Designing a minibinder against SpoVG

The target is the bacterial putative septation protein SpoVG: MEITEIRIHLRNEERLKAFATVTFDNTFVVHNMKIVNGNKGLIVCMPSRKIKDGTYKDIAHPITNEFRSKLENAVIKEYEKALKEQGSSAAAQKK

The starting binder has 88 residues: SLLLRRRLRRMFRRVLRNAYAKFRRIGMRIDYRKVRRKMPDLEQLVRERFGGISDEEFERDEDEIENEMYNMIFEEMLRNNLFVDDDQ

Here is the predicted structure of the unmutated complex.
Amino acid sequence: MEITEIRIHLRNEERLKAFATVTFDNTFVVHNMKIVNGNKGLIVCMPSRKIKDGTYKDIAHPITNEFRSKLENAVIKEYEKALKEQGSSAAAQKK
Amino acid sequence: SLLLRRRLRRMFRRVLRNAYAKFRRIGMRIDYRKVRRKMPDLEQLVRERFGGISDEEFERDEDEIENEMYNMIFEEMLRNNLFVDDDQ
């Protein structure tokens, strides 16, 4: 399974850094992933929904540690790229 | 209606508990003093989004309303940084 596109929508708030939309194999999309600044660094949150027992579970998520790491790293990398591009646009004259 | 207001308030309290549980699972520590200060704003947000629905709509769509309220409150808590500061 390949991550084929990541769209970042920056929020640039103290905790809620961005939303992410991720496309897999150019054929399947997951919306409403969040990049959150937690107490120990950035967290990638999956979309969640209430289930039968009244608790909330991720409705789309990695099921292996290898893919979880691959997905989270890719999303964070794209987030950092979006930040750099935002900064470059704002300070283009400086460099 | 008074019935809708009671149902929304009960739902809001349930939504808050579930949001707290989610933040705990992802390792974020809630600052309940900040939550207390922002409680009126959170309640107002619920009234603005859901106060105009009918009792029939609530009964028909209760699960979808609760999921929308949960996502709204979860994001609003993040937006207002209702958490213990990292250097504390």

The site spans strands and loops of the target, where nonpolar Leu16, Phe19, Val36, Ile43 and Cys45 and the ring of Tyr56 lie among charged residues such as Arg15, Lys34, Arg49 and Lys50. The binder meets it with helices 1 and 3 and the loops that follow them. All structures and binding outcomes here are computed, and none has been measured. Each step modifies the best design so far and is compared with it. Residues belong to the binder unless marked as the target's.

1. Q: How is binding affected by lysine in place of Tyr70, tryptophan in place of Phe83 and tyrosine in place of Asp86? A: Very negatively, by prediction. Tyr70 rests against target Tyr56, while Phe83 touches target Arg15 and Asp86 forms a salt bridge with it. The variant cannot be placed reliably, so the lost ring and charge pair are only possible causes.

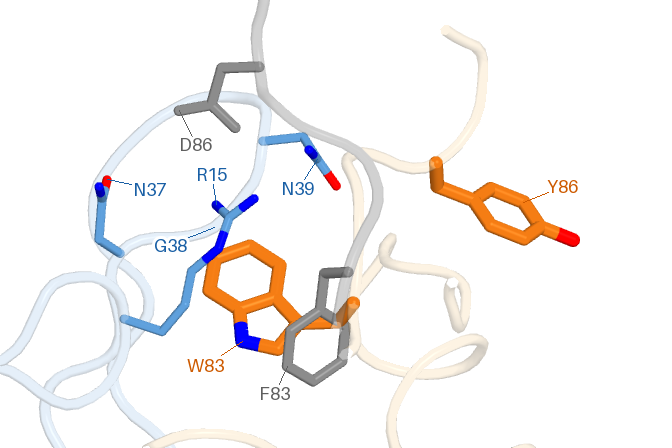
Tyr86 and Trp83 are overlaid on the earlier pose near target Arg15 and Asn39, with old side chains gray, new ones orange and target residues blue. Each close-up shows one of several predicted models, with close polar atoms joined by dashes; some don't hold up in repeat predictions, and the text doesn't count them.

2. Q: Does the binder gain or lose affinity with serine in place of Tyr70, methionine in place of Phe83 and alanine in place of Val84? A: It loses predicted affinity. Its position is uncertain, but removing the rings that meet target Tyr56 and Arg15 plausibly buries less surface.

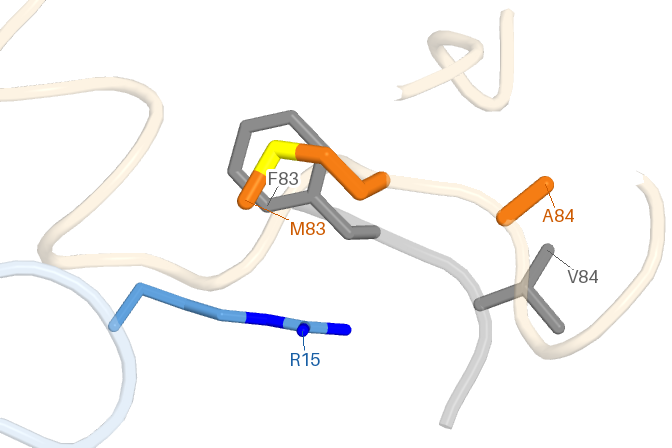
Alanine at 84 and methionine at 83 appear with target Arg15.

3. Q: Would isoleucine in place of Arg25, serine in place of Arg29 and valine in place of Leu78 make it bind differently? A: Yes, far more weakly in the model. Arg25 hydrogen-bonds to the backbone of target Tyr56, and Leu78 nestles against target Arg15, Leu16 and Val36. No dependable complex emerges, though isoleucine cannot make that bond and valine may be too short.

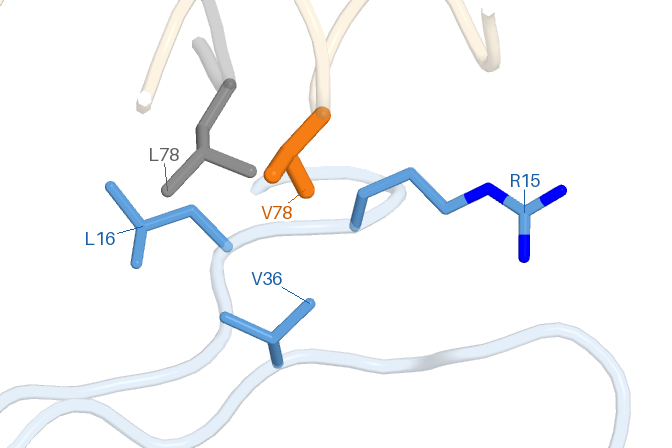
Valine at 78 appears with target Arg15, Leu16 and Val36.

4. Q: Where does a variant with lysine in place of Asn18 and glutamate in place of Met28 stand? A: Far behind the starting design in predicted binding. Asn18 touches target Tyr56, and Met28 lies against target Arg15, Val36 and Gly38. Burying new charges there may be costly, although the new arrangement is unresolved.

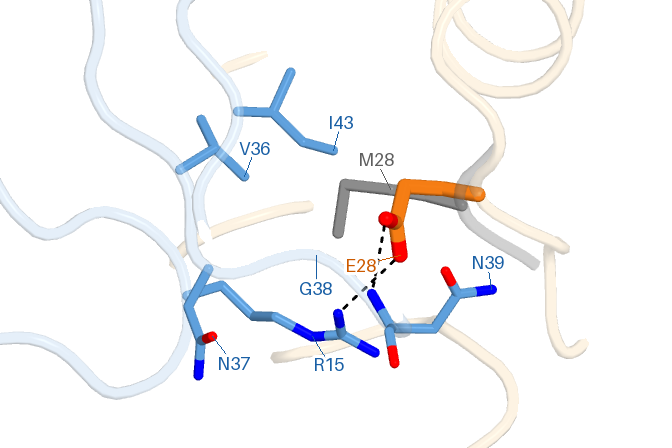
Glutamate at 28 appears with target Arg15, Val36, Gly38 and Ile43.

5. Q: What is predicted for histidine in place of Asn18 and phenylalanine in place of Tyr70? A: Improvement. Both keep contact with target Tyr56, and His18 adds a hydrogen bond to the backbone of target Gly54. Nearby, Lys22 gains contacts with target Met46 and Ser48, and Arg25 trades its backbone bond for a salt bridge to target Asp58. The pair may seat helix 1 better, and both are carried forward.

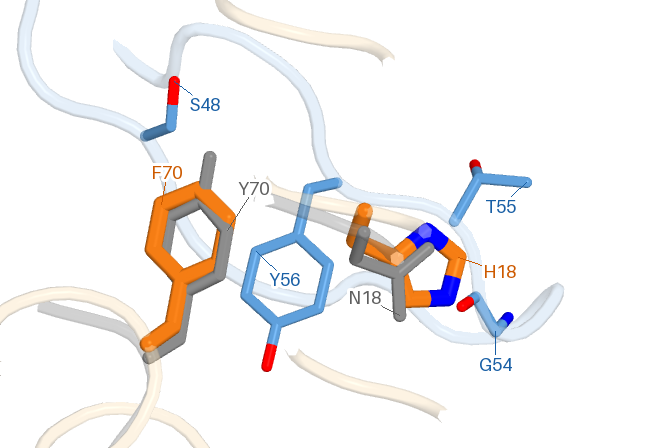
Histidine at 18 and phenylalanine at 70 appear with target Gly54 and Tyr56.

6. Q: With tyrosine in place of Lys22, lysine in place of Ile26 and glycine in place of Glu75, would binding strengthen? A: No, it is expected to weaken. Tyr22 keeps contact with target Met46 and Ser48, but Lys26 leaves target Ile43 and Cys45 to pair with target Asp58. Gly75 loses target Phe19 and Lys34 and may loosen helix 3.

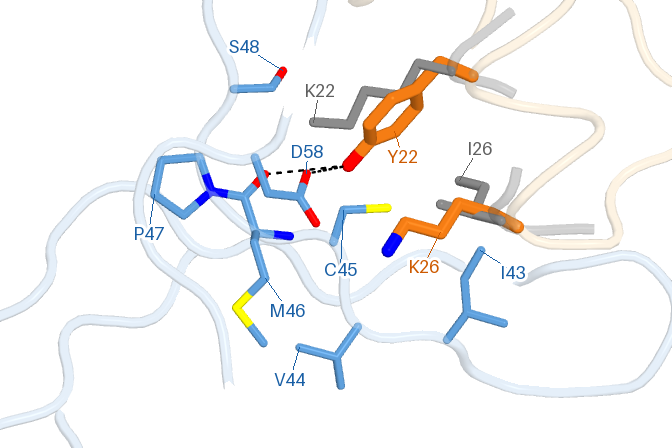
Tyrosine at 22 and lysine at 26 appear with target Ile43, Cys45, Ser48 and Asp58.

7. Q: How is binding affected by leucine in place of Ile53 and glutamate in place of Asn71? A: Positively, the model suggests. Neither original residue makes a lasting contact, nor does Leu53, but Glu71 forms a salt bridge with target Lys34. Glu64 also pairs with target Arg49. Better charge matching probably helps, though neither substitution is tested alone. Both are kept.

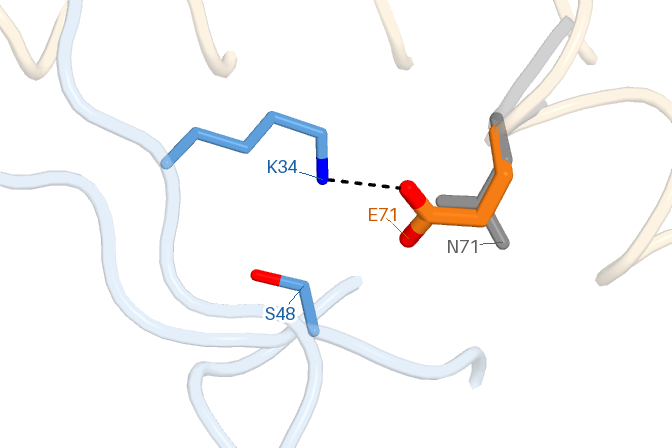
Glutamate at 71 appears with target Lys34 and Ser48.

8. Q: Is affinity gained or lost with tyrosine in place of Glu64 and aspartate in place of Glu75? A: A large loss is predicted. Tyr64 forfeits the salt bridge to target Arg49. The shorter Asp75 pairs with target Lys34 but no longer covers target Leu16 and Phe19, suggesting that one new charge pair cannot repay these losses.

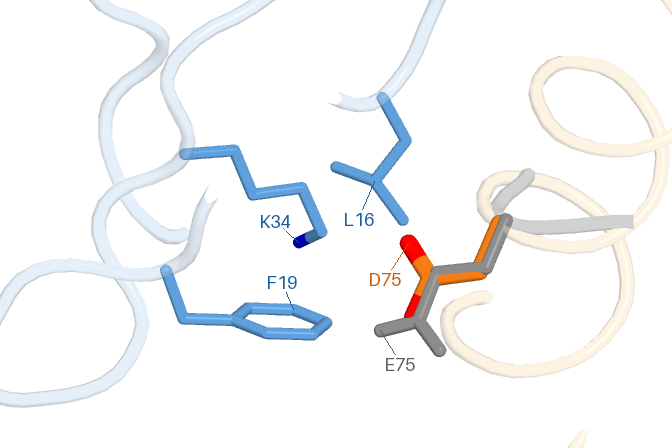
Aspartate at 75 appears with target Leu16, Phe19 and Lys34.

9. Q: Would aspartate in place of both Glu66 and Asn67 make a difference? A: Yes, modelled binding is weaker. Both positions retain their contacts with target Arg49, Lys50 or Tyr56, so these explain little. The loss of the neighbouring bridge from Glu64 to target Arg49 may contribute.

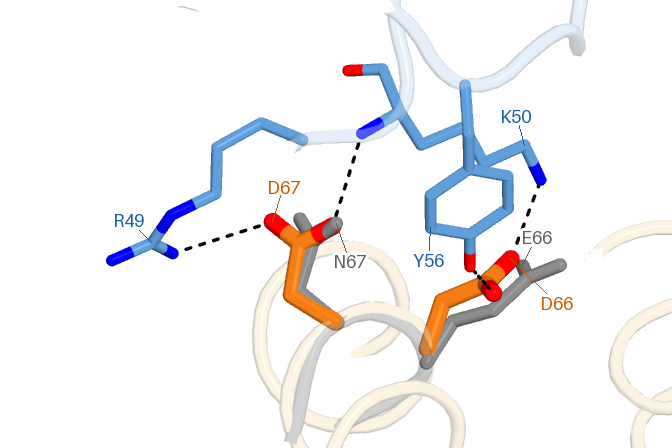
Aspartates at 66 and 67 appear with target Arg49, Lys50 and Tyr56.

10. Q: Where do phenylalanine in place of Leu78 and leucine in place of Arg79 leave the binder? A: Far behind the best design so far, as computed. Leucine cannot reproduce the salt bridge from Arg79 to target Glu13, and a ring at 78 may fit poorly against target Leu16 and Val36. Without a trustworthy structure, both explanations are tentative.

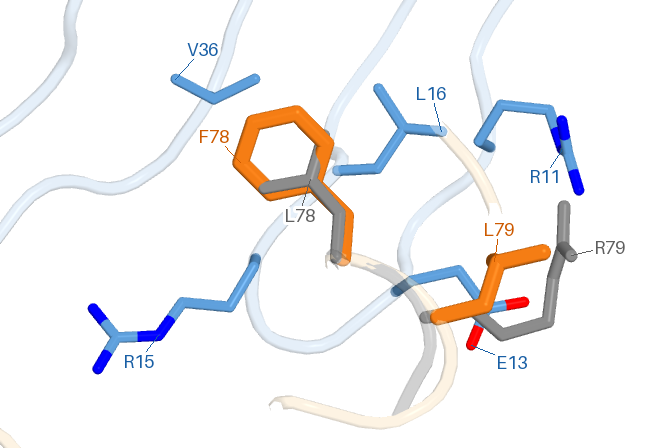
Phenylalanine at 78 and leucine at 79 appear with target Glu13, Leu16 and Val36.

11. Q: Briefly, what follows from arginine in place of Lys22 and leucine in place of Phe74? A: A steep predicted decline. Arg22 preserves the hydrogen bonds to target Met46 and Ser48 but fits less closely against the latter. Leu74 loses target Lys34, and helix 1 gives up contacts with target Cys45 and Asp58, suggesting that both helices loosen their hold.

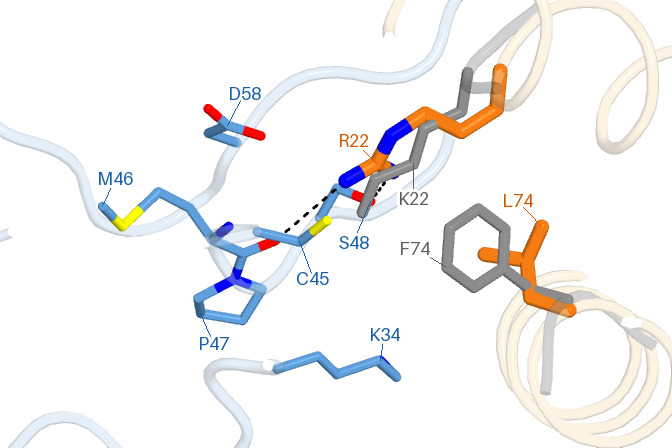
Arginine at 22 and leucine at 74 appear with target Lys34, Met46 and Ser48.

12. Q: If the binder carried tyrosine in place of Glu66 and phenylalanine in place of Leu78, would it bind more strongly? A: No, predicted binding weakens greatly. Tyr66 touches target Lys50 and Tyr56 but lacks the charge for glutamate's salt bridge, although Asp63 now pairs with that lysine. Phe78 keeps leucine's partners, so any cost there is not evident from the contacts.

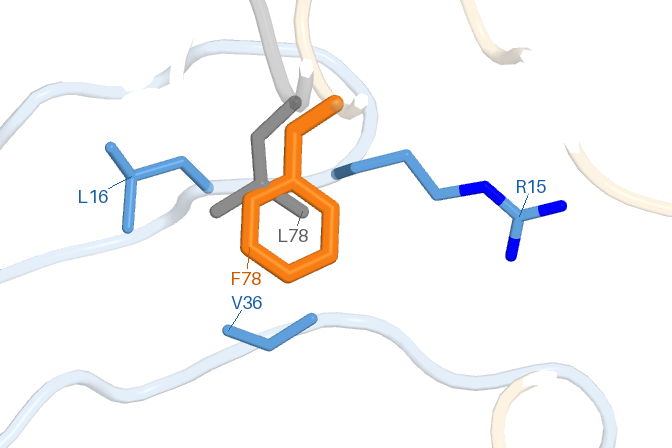
Phenylalanine at 78 appears with target Arg15, Leu16 and Val36.

13. Q: How does binding respond to phenylalanine in place of Leu42 and isoleucine in place of Glu75? A: Positively, by prediction. Position 42 in helix 2 has no persistent target contact before or after. Ile75 loses target Leu16 but stays against target Phe19 and Lys34, while Glu71 gains a hydrogen bond to target Asn32. A nonpolar side chain may better suit that ring and the lysine's hydrocarbon stem. Both substitutions are kept.

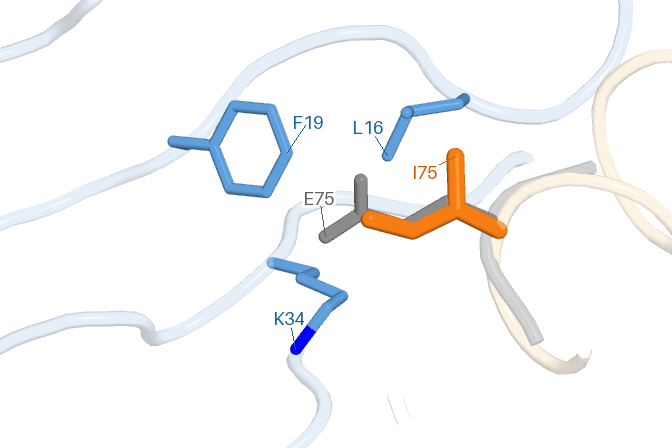
Isoleucine at 75 appears with target Leu16, Phe19 and Lys34.

14. Q: Does affinity rise or fall with phenylalanine in place of Val15 and proline in place of Asn67? A: Computed affinity falls sharply. Val15 only grazes target Tyr56, whereas Asn67 leans on target Arg49 and hydrogen-bonds to the backbone of target Lys50. Proline cannot donate that bond and may distort helix 3, but the variant's placement is unclear.

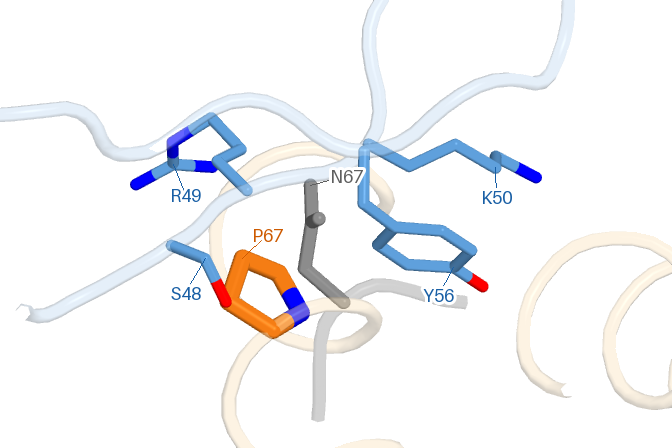
Proline at 67 appears with target Arg49, Lys50 and Tyr56.

15. Q: Would asparagine in place of Val84 and serine in place of Asp86 alter binding? A: No, essentially no change is predicted. Ser86 drops the salt bridge to target Arg15, but Asp85 takes it over, and the Asn84 backbone bonds to target Asn39. The tail seems able to compensate. Neither substitution is kept.

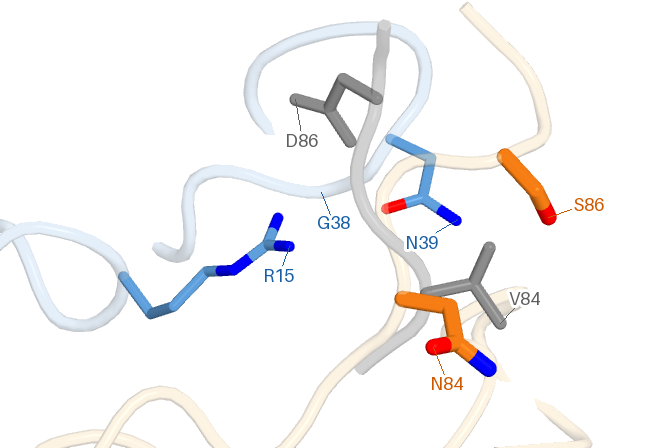
Asparagine at 84 and serine at 86 appear with target Arg15 and Asn39.

16. Q: Where does a variant with proline in place of Arg10 and leucine in place of Arg29 stand? A: About level with the best design so far in modelled binding. With either side chain, position 10 makes no lasting contact and position 29 just brushes target Asn39, which may explain the tolerance. Neither is carried forward.

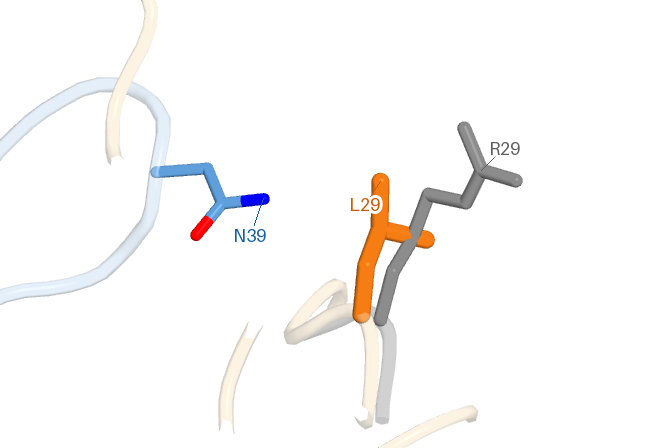
Leucine at 29 appears with target Asn39.

17. Q: In short, what comes of aspartate in place of Glu71 and threonine in place of Val84? A: A large decline in predicted binding. Thr84 makes a backbone hydrogen bond to target Arg15, but Asp71 loses both target Lys34 and Asn32. The charge is unchanged and the side chain one carbon shorter, so reach probably matters.

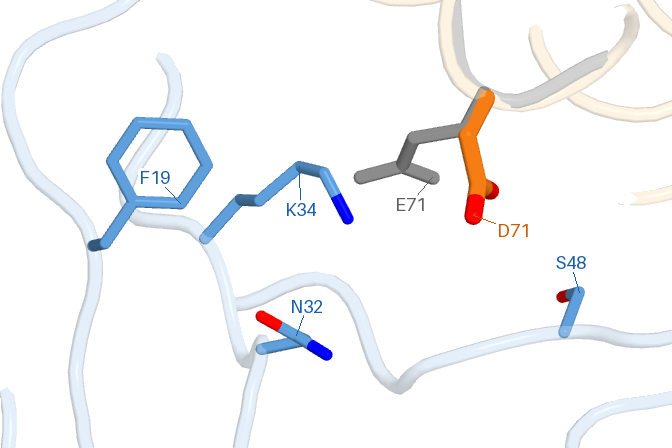
Aspartate at 71 appears with target Asn32, Lys34 and Ser48.

18. Q: Would binding strengthen with histidine in place of Phe70, aspartate in place of Asn81 and alanine in place of Val84? A: No, it is expected to weaken. His70 still meets target Tyr56, with a more polar ring, and position 84 remains marginal. Asn81 hydrogen-bonds to target Glu14 and Arg15, whereas Asp81 pairs with the arginine but may repel the glutamate. Asp86 also loses its bridge to that arginine.

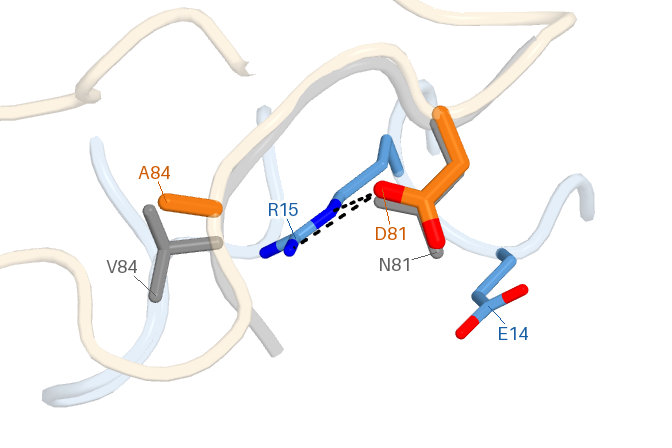
Aspartate at 81 and alanine at 84 appear with target Glu14 and Arg15.

19. Q: How is binding affected by leucine in place of Ile26, alanine in place of Pro40 and histidine in place of Arg79? A: Positively, in the model. Leu26 adds target Cys45 to its contact with target Ile43. His79 swaps a salt bridge to target Glu13 for a hydrogen bond and may relieve repulsion from target Arg11. Ala40 does not engage the target but could steady helix 2. Together these apparently outweigh lost contacts with target Asp58 and Asn32, and all three are kept.

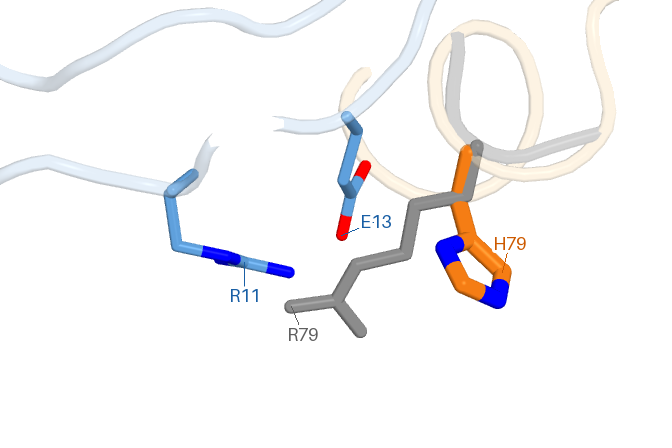
Histidine at 79 appears with target Arg11 and Glu13.

The best design overall combines steps 5, 7, 13 and 19 and is predicted to bind far better than the start: SLLLRRRLRRMFRRVLRHAYAKFRRLGMRIDYRKVRRKMADFEQLVRERFGGLSDEEFERDEDEIENEMFEMIFIEMLHNNLFVDDDQ

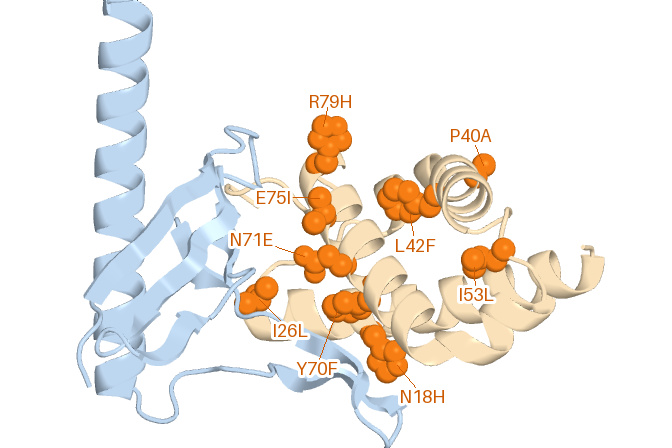
The final complex shows the target in pale blue, the binder in pale orange and the substituted side chains as orange spheres.

The predictions favor a nonpolar centre: Leu26 and Met28 over target Val36, Ile43 and Cys45, with Phe74, Ile75 and Leu78 along target Leu16, Phe19, Lys34 and Val36. Target Tyr56 is best served by the rings of His18 and Phe70. Around these, the predictions favor full-length glutamates at 66 and 71 for target Lys50 and Lys34, and hydrogen-bonding side chains at Lys22, Asn67, His79 and Asn81.

They disfavor shortened acids, charges at 26 or 28, polar replacements at 70, a different size at 78, and proline or glycine at the contact positions tried in helix 3. Because every step changes several residues, these preferences are inferred from combinations.